# Seventeen Steps Along a Basic Edge: Designing a Minibinder for RlmHThe target was ribosomal RNA large subunit methyltransferase H (RlmH) from Thermus thermophilus, and the binder was a 67-residue minibinder. Structures and binding outcomes alike were computed: the labels came from scoring predicted complexes, and nothing was measured.

Target sequence: MRLRVVAVGRPRLAYARLGVEEYARRMRRYAPLDLVFVRKGEELLPKAEGHRKVVLDERGRLLTTEELYRRLLAWEGERVAFLVGGAEGHPEAVREEADLLLSLSPLTLQHELALLVLMEQLYRVLTLRAGHPYHRP

Starting binder: GEEILVKKKKMKIRKGDEIADVDQTIETDENGGKLTTTEYDESKLNPDDPETEIIDLETEEYTKIVN

Backbone model:
Amino acid sequence: MRLRVVAVGRPRLAYARLGVEEYARRMRRYAPLDLVFVRKGEELLPKAEGHRKVVLDERGRLLTTEELYRRLLAWEGERVAFLVGGAEGHPEAVREEADLLLSLSPLTLQHELALLVLMEQLYRVLTLRAGHPYHRP
Amino acid sequence: GEEILVKKKKMKIRKGDEIADVDQTIETDENGGKLTTTEYDESKLNPDDPETEIIDLETEEYTKIVN
């Protein structure tokens, strides 16, 4: 499994920066992680060319951790990219290209917090795949 | 602590007429686990495109210890 996360902007909030760094470092033990930061939303799709595209969007599907895990397992042999928009959200073209339009919450999340939540969920999925005891339903 | 090999690259990449500044950090742990962090300055370039070329490169490499 090879994971790419493409986000508009590095986290500037201290808690988000530290949290994203922590989970990214933990994740490398389970799978190669490619973390990519761009300046604008229109730069997202080129960084995900040739990948299955999971686009984070408030209007997306709400999945449990187990459902997200099963989706990623179905793509195990493929390249998967998660696309995280900036404060202004996604251009429509990004949503149209999604293989999965994913919502992390029915609540509106600040975009740096959304990236942090995604990183924690990806780490959680990877520990579940490895049979490690981080995930407790 | 864990020893982490850190490789940092500052580069310009080009495809056709388009050039981008790219900062990349590759962290490799003692078991070969890899984290690549890449930051682009305003670019629509595809990092996986084999026609992309590096036209300027500065590299720094060191080991750090994390607990």

The site posed a mixed chemical problem. One side was a helix rich in positive charge, with Arg25, Arg28 and Arg29. Beside it ran a strand, Leu33 to Val38, offering backbone hydrogen bonds and greasy side chains. Beyond that, the charges alternated: Arg39 and Lys40, then Glu42 and Glu43, then Lys47, with Arg4 and Arg10 nearby. A binder had to pair with the strand, cover its greasy patches and put each charge opposite the right partner. The starting binder laid its third strand, residues 34 to 40, along the target's strand, and this was the first baseline.

## 1. Positions 37, 39 and 40

The mutations were valine in place of Thr37, tyrosine in place of Glu39 and alanine in place of Tyr40. Bottom line on the trio: much poorer predicted binding, so the baseline stayed. All three sat on the binder's third strand. Thr37 had touched the target's Leu35 and Phe37, Glu39 had formed a salt bridge with its Arg10, and Tyr40 had covered its Val36 and Lys47. The model no longer placed the binder reliably, so no new contacts could be read. Losing both the acid and the large ring probably hurt, though the step could not separate them.

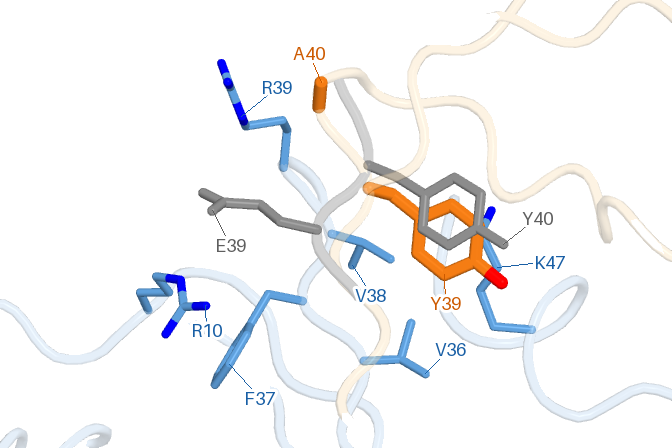
Tyrosine in place of Glu39 and alanine in place of Tyr40, laid onto the earlier pose near target Arg10, Val36 and Lys47; old side chains are gray, new ones orange and target residues blue. In every panel, a dashed line is a polar contact in that particular model; the text counts only contacts that most of the models share.

## 2. Positions 38, 42 and 44

Next came histidine in place of Thr38, valine in place of Glu42 and phenylalanine in place of Lys44. For this set, predicted binding to the target was lower, and the baseline was kept. On the third strand, His38 kept the backbone pairing with the target's Leu35 and Phe37 and added a hydrogen bond to its Asp34. In the following loop, Val42 still touched Arg39 and gained Glu43, while Phe44 reached Glu42, Glu43 and Pro46. Yet the binder's Asp41 lost its salt bridge with Arg39. The new contacts perhaps did not repay that lost charge pairing.

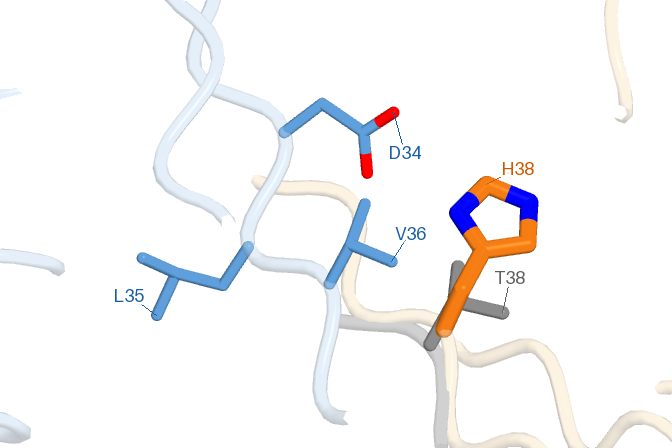
Histidine in place of Thr38, with target Asp34, Leu35 and Val36.

## 3. Positions 29, 34 and 38

This step put alanine in place of Asp29, tyrosine in place of Lys34 and valine in place of Thr38. The binder bearing them was predicted to underperform the baseline by a wide margin, so it was set aside. On the second strand, Asp29 had held a salt bridge with the target's Arg28. Lys34 and Thr38, on the third, had contributed backbone hydrogen bonds to the target's strand. The new complex had no dependable pose to inspect. Alanine cannot pair with an arginine's charge, which may be part of the reason.

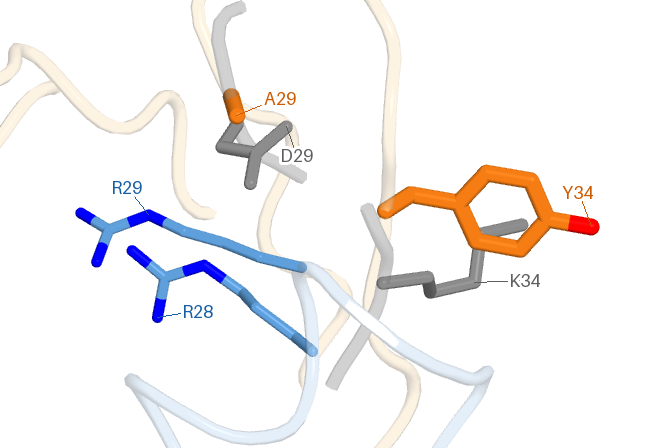
Tyrosine in place of Lys34 and alanine in place of Asp29, laid onto the earlier pose beside target Arg28 and Arg29.

## 4. Positions 34, 42 and 48

Here the mutations were glutamate in place of Lys34, aspartate in place of Glu42 and valine in place of Asp48. Edited this way, the binder was predicted to bind the target less strongly, and the baseline held. Glu34 kept the backbone hydrogen bond with the target's Leu33, and Asp42 still touched Arg39. The clearest change was in the loop: Asp48 had made salt bridges with the target's Arg4 and Arg79, and Val48 made no lasting contact. An uncharged side chain there plausibly cost binding.

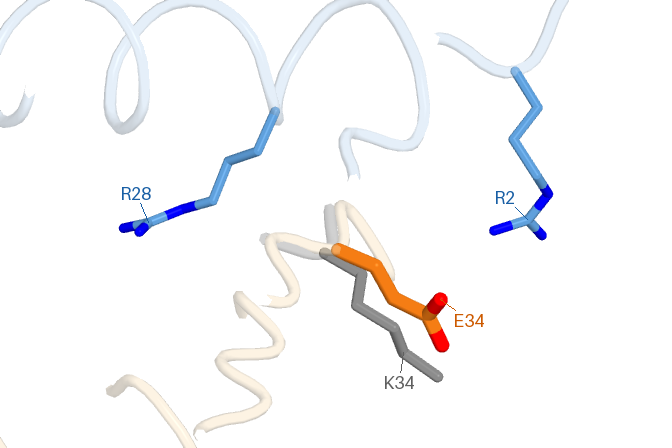
Glutamate in place of Lys34, with target Arg2 and Arg28.

## 5. Positions 39, 47 and 48

Now methionine stood in place of Glu39, glutamate in place of Pro47 and tyrosine in place of Asp48. Following these mutations, the target was predicted to be bound much worse than by the baseline, which therefore remained. Met39 still touched the target's Arg10 and Phe37, but its salt bridge with Arg10 was gone. In the loop, Glu47 gained a salt bridge with Arg4, and Tyr48 made a hydrogen bond to the same arginine. Moving charge from one loop position to the next probably did not make up for the acid lost at 39.

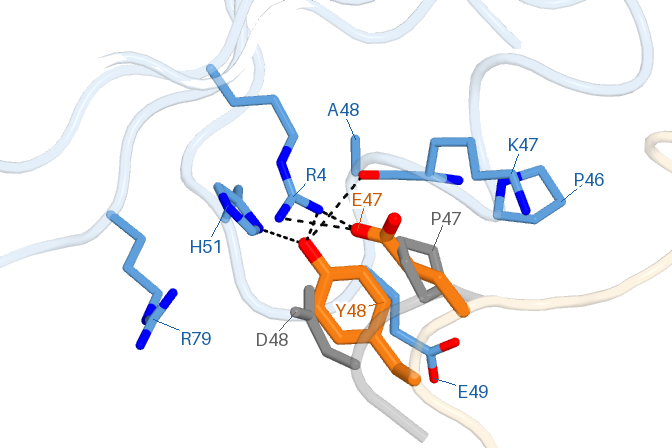
Tyrosine in place of Asp48 and glutamate in place of Pro47, around target Arg4, Lys47 and His51.

## 6. Positions 29, 42 and 46

The mutations were serine in place of Asp29, histidine in place of Glu42 and aspartate in place of Asn46. Bottom line on this set: poorer predicted binding, with the baseline unchanged. Ser29 only grazed the target's Arg28, where Asp29 had paired with it. His42 kept its contact with Arg39, and Asp46 made only slight contact with the target's Pro46 and Glu49. The missing charge at 29 is a likely contributor, since serine is polar but neutral.

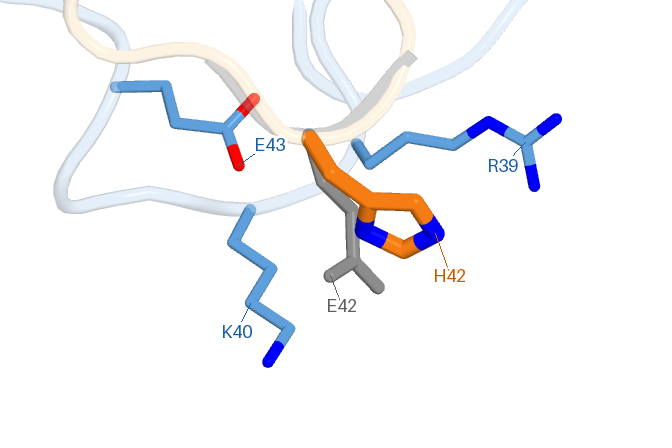
Histidine in place of Glu42, with target Arg39, Lys40 and Glu43.

## 7. Positions 2, 27 and 45

This step brought methionine in place of Glu2, asparagine in place of Glu27 and glutamate in place of Leu45. For these mutations, predicted binding to the target was far lower, so the baseline carried on. Glu2, on the first strand, and Glu27, on the second, had both made salt bridges with the target's basic helix. Leu45, in the loop, had offered its backbone to Lys47. No trustworthy arrangement emerged afterward. Two acids had been removed from opposite a cluster of arginines, which fits the drop.

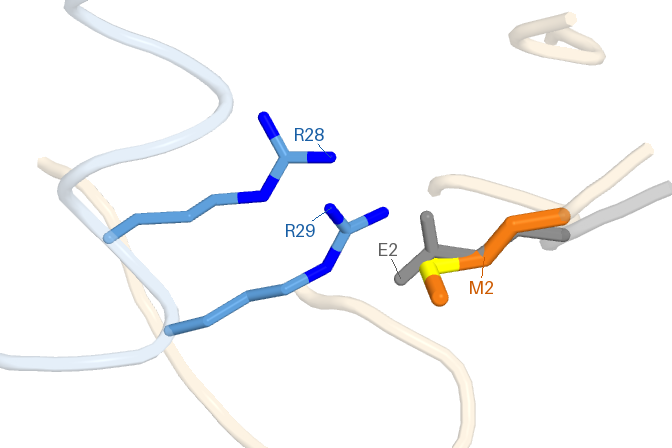
Methionine in place of Glu2, laid onto the earlier pose beside target Arg28 and Arg29.

## 8. Positions 34, 37 and 44

Histidine went in place of Lys34, proline in place of Thr37 and isoleucine in place of Lys44. The binder bearing them was predicted to fall far short of the baseline, which stayed in place. Lys34 had given a backbone hydrogen bond to the target's Leu33, Thr37 had rested against Leu35 and Phe37, and Lys44, in the loop, had touched Glu42. The model settled on no clear pose. Proline lacks the backbone N–H of other residues and fits poorly within strands, so it is a reasonable suspect.

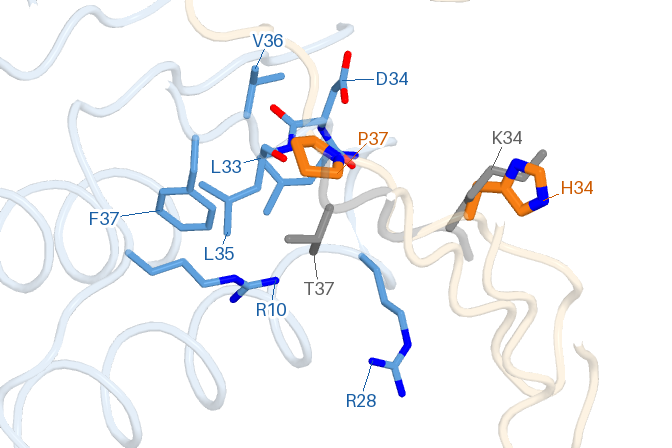
Histidine in place of Lys34 and proline in place of Thr37, laid onto the earlier pose along target Leu33, Leu35 and Phe37.

## 9. Positions 34, 37 and 40

The mutations were glutamate in place of Lys34, isoleucine in place of Thr37 and phenylalanine in place of Tyr40. Edited this way, the binder was predicted to bind the target more strongly, and it became the new baseline. All three positions kept their recorded contacts: Glu34 with the target's Leu33, Ile37 with Leu35 and Phe37, and Phe40 with Val36 and Lys47. The binder's Thr36 also came to touch Asp34. Isoleucine's larger greasy surface probably suited its greasy neighbors, but the three mutations arrived together and none can claim the gain.

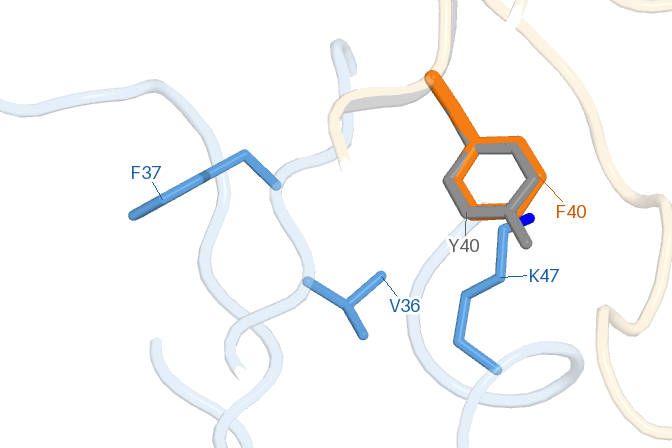
Phenylalanine in place of Tyr40, with target Val36, Phe37 and Lys47.

## 10. Positions 34, 40 and 42

From that baseline, valine replaced Glu34, glycine replaced Phe40 and aspartate replaced Glu42. Following these mutations, the target was predicted to be bound much worse than by the baseline, so none was carried forward. Val34 kept the backbone bond to the target's Leu33. Gly40 lost the ring's contact with Val36 and Lys47, and its backbone now bonded to Arg39 instead of Phe37. Asp42 kept Arg39 but lost a salt bridge with Lys40. Glycine has no side chain to cover the target here, a probable part of the loss.

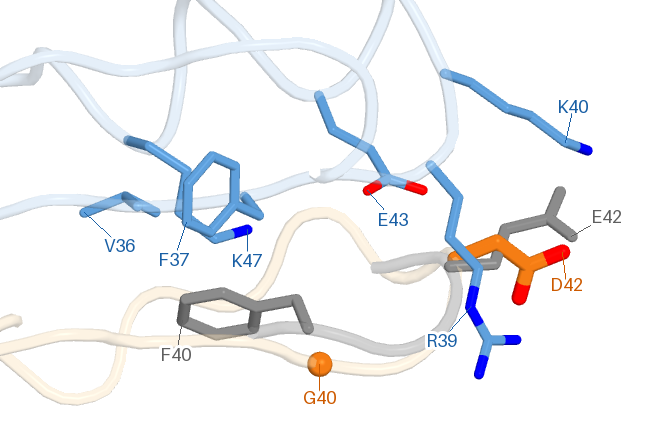
Glycine in place of Phe40 and aspartate in place of Glu42, with target Val36, Arg39, Lys40 and Lys47.

## 11. Positions 2, 38 and 44

This step set leucine in place of Glu2, tryptophan in place of Thr38 and glutamate in place of Lys44. Bottom line on the three: poorer predicted binding, and no change of baseline. Leu2 gave up a salt bridge with the target's Arg29 and only brushed Arg28. Trp38 preserved the strand pairing and covered Val36, while Glu44 exchanged Glu42 for Pro46. Lys44 had carried a charge opposite to Glu42's, and glutamate does not. Lost charge pairing at the first strand or in the loop could explain the result.

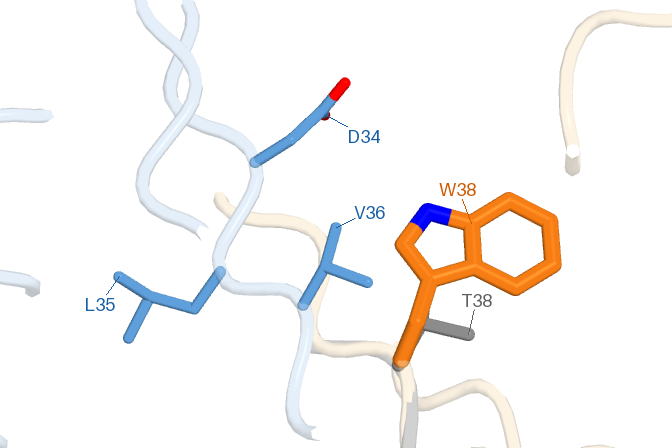
Tryptophan in place of Thr38, with target Asp34, Leu35 and Val36.

## 12. Positions 27, 35 and 46

Asparagine came in place of Glu27, threonine in place of Leu35 and histidine in place of Asn46. For this set, predicted binding to the target was far lower, and the baseline remained. Leu35, on the third strand, had covered the target's Ala24, Arg28, Leu33 and Leu35. Thr35 kept only Arg28 and Leu33, adding a hydrogen bond to Arg28. Asn27 lost the salt bridge with Arg28, and so did the unmutated Asp29. His46 actually gained loop contacts. A smaller, more polar residue at 35 probably left greasy surface uncovered.

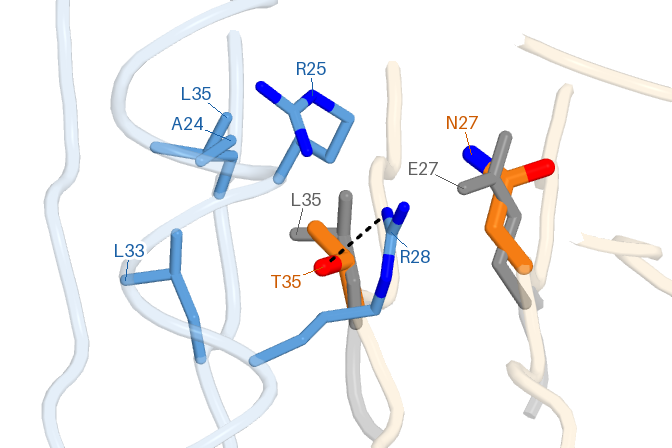
Threonine in place of Leu35 and asparagine in place of Glu27, with target Ala24, Arg28, Leu33 and Leu35.

## 13. Positions 4, 33 and 42

The mutations were glutamate in place of Ile4, glutamate in place of Gly33 and methionine in place of Glu42. The binder bearing them was predicted to trail the baseline by a wide margin, so the baseline stood. Glu4, on the first strand, won a salt bridge with the target's Arg28, and Glu33 touched the same residue. But Glu27 lost its own salt bridge there, and Glu34 lost its backbone bond to Leu33. Met42 still touched Arg39 and Lys40 without pairing with Lys40's charge. Extra acid seems to have displaced existing contacts more than it added to them.

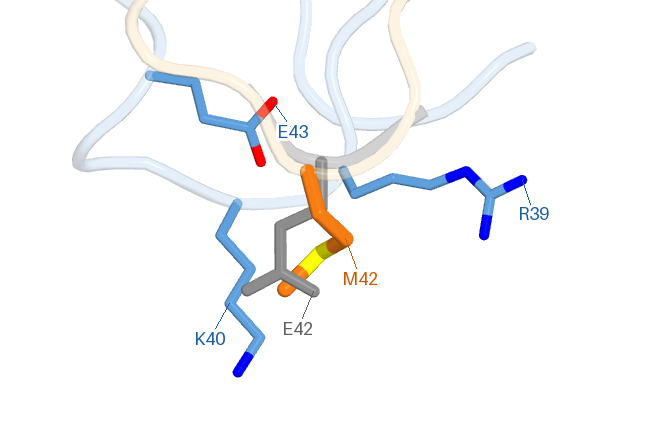
Methionine in place of Glu42, with target Arg39, Lys40 and Glu43.

## 14. Positions 40, 46 and 47

Tyrosine returned in place of Phe40, with serine in place of Asn46 and isoleucine in place of Pro47. Edited this way, the binder was predicted to bind the target more strongly, and it became the baseline. Tyr40 kept the same recorded contacts as Phe40, with the target's Val36, Phe37 and Lys47. In the loop, Ser46 lost a hydrogen bond to Glu49, and Ile47 lost contact with Lys47. The contacts therefore do not explain the gain, and the step does not say which mutation mattered.

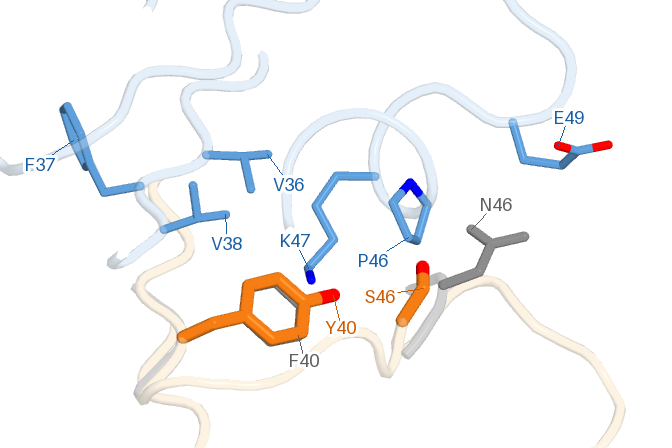
Tyrosine in place of Phe40 and serine in place of Asn46, with target Val36, Lys47 and Glu49.

## 15. Positions 27, 40 and 48

Methionine was placed in place of Glu27, phenylalanine in place of Tyr40 and tyrosine in place of Asp48. Following these mutations, the target was predicted to be bound worse than by the baseline, which was retained. Phe40 again kept the ring's contacts. Met27 had no lasting contact where Glu27 had paired with the target's Arg28. Tyr48 touched Arg4 and Val36 and bonded to Asp34, but Asp48's salt bridge with Arg4 was gone. The loss of two acids facing arginines is the likeliest reason.

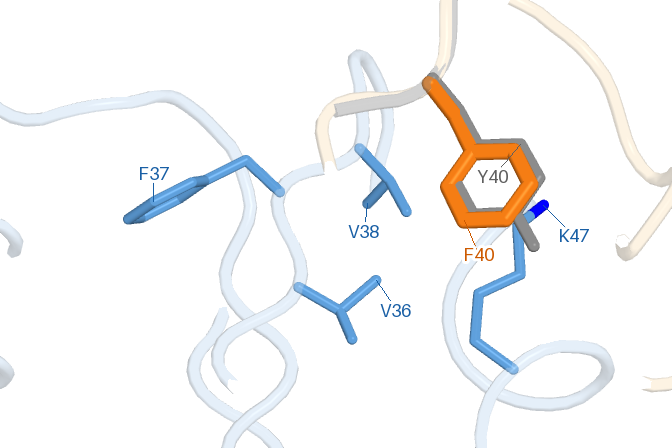
Phenylalanine in place of Tyr40, with target Val36, Phe37 and Lys47.

## 16. Positions 37, 39 and 43

Valine took the place of Ile37, proline that of Glu39 and glycine that of Ser43. Bottom line on these mutations: much poorer predicted binding, and the baseline stayed. Val37 still touched the target's Leu35 and Phe37. Pro39 barely met Arg10, having lost the salt bridge, and Gly43 kept a backbone bond to Glu43 but not to Lys47. The neighboring Glu42 also let go of Arg39 and Lys40. Proline's lack of charge, and its poor fit in a strand, probably weighed most.

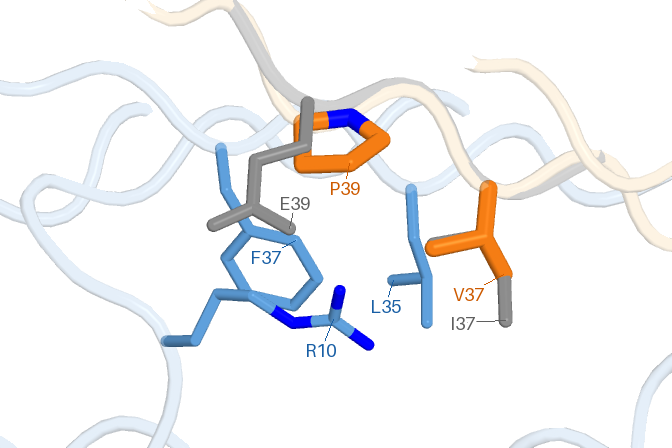
Valine in place of Ile37 and proline in place of Glu39, with target Arg10, Leu35 and Phe37.

## 17. Positions 20, 42 and 59

The mutations were valine in place of Ala20, aspartate in place of Glu42 and valine in place of Thr59. For this set, predicted binding to the target held steady, and the baseline was not replaced. Positions 20 and 59, on the second and fourth strands, had no lasting target contact before or after. Asp42 kept Arg39, Lys40 and the salt bridge with Lys40, while still sitting near the like-charged Glu43. Keeping the acid probably kept the interaction.

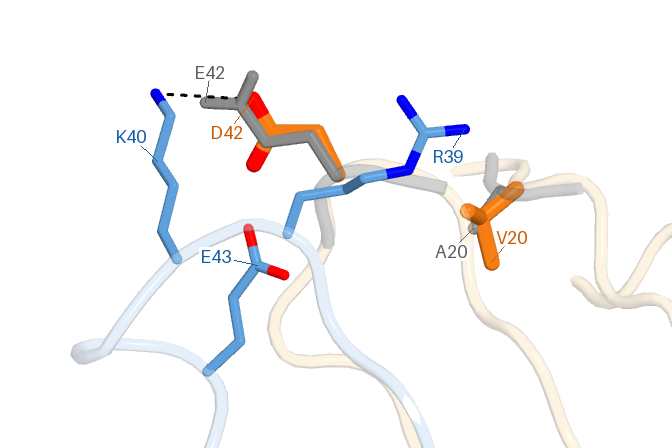
Aspartate in place of Glu42 and valine in place of Ala20, with target Arg39, Lys40 and Glu43.

## The final design

The overall best was the binder from step 14, predicted to bind far better than the starting design. It differed by Glu34, Ile37, Ser46 and Ile47, and it kept the original Tyr40.

Final binder: GEEILVKKKKMKIRKGDEIADVDQTIETDENGGELTITEYDESKLSIDDPETEIIDLETEEYTKIVN

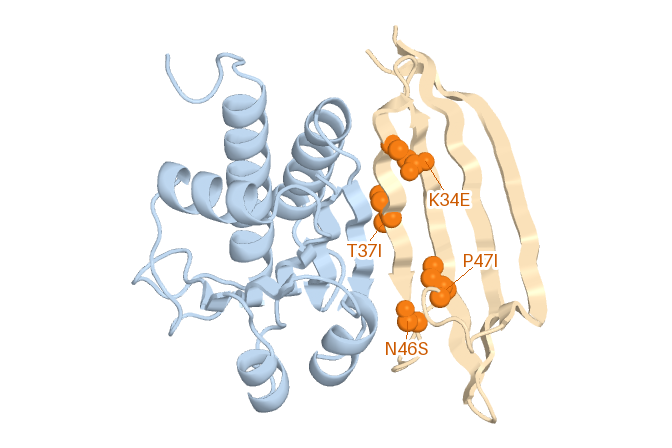
The whole final complex, with the target pale blue, the binder pale orange and the side chains that differ from the start shown as orange spheres.

## What this target wants from a binder

The predictions favor a third strand that pairs with the target's Leu33, Leu35 and Phe37. Within it, position 35 appears to want a large greasy side chain, and position 37 did best as isoleucine, though valine was only tried in company. Position 40 favors an aromatic ring: tyrosine and phenylalanine made the same contacts, while alanine and glycine appeared only in much weaker sets. Thr38 is best left alone, since histidine, valine and tryptophan all came in sets that lost ground.

Acids belong opposite the basic residues: Glu27 and Asp29 at Arg28, Glu39 at Arg10, Asp41 at Arg39, Glu42 at Lys40 and Asp48 at Arg4. Every set that replaced 27, 29, 39 or 48 was predicted to bind less well. At 42, aspartate held steady in one set, so the charge may matter more than the length. Glutamate at 34 appeared in both a weaker set and a stronger one, so its value remains unsettled.

What to avoid, on these predictions, is proline in the pairing strand, neutral replacements for the acids that face arginines, and extra acids that disturb salt bridges already in place. The loop at 46 and 47 tolerated serine and isoleucine, for reasons the contacts do not show. Since most mutations came in threes, these are leanings to test one at a time, and real binding remains unknown.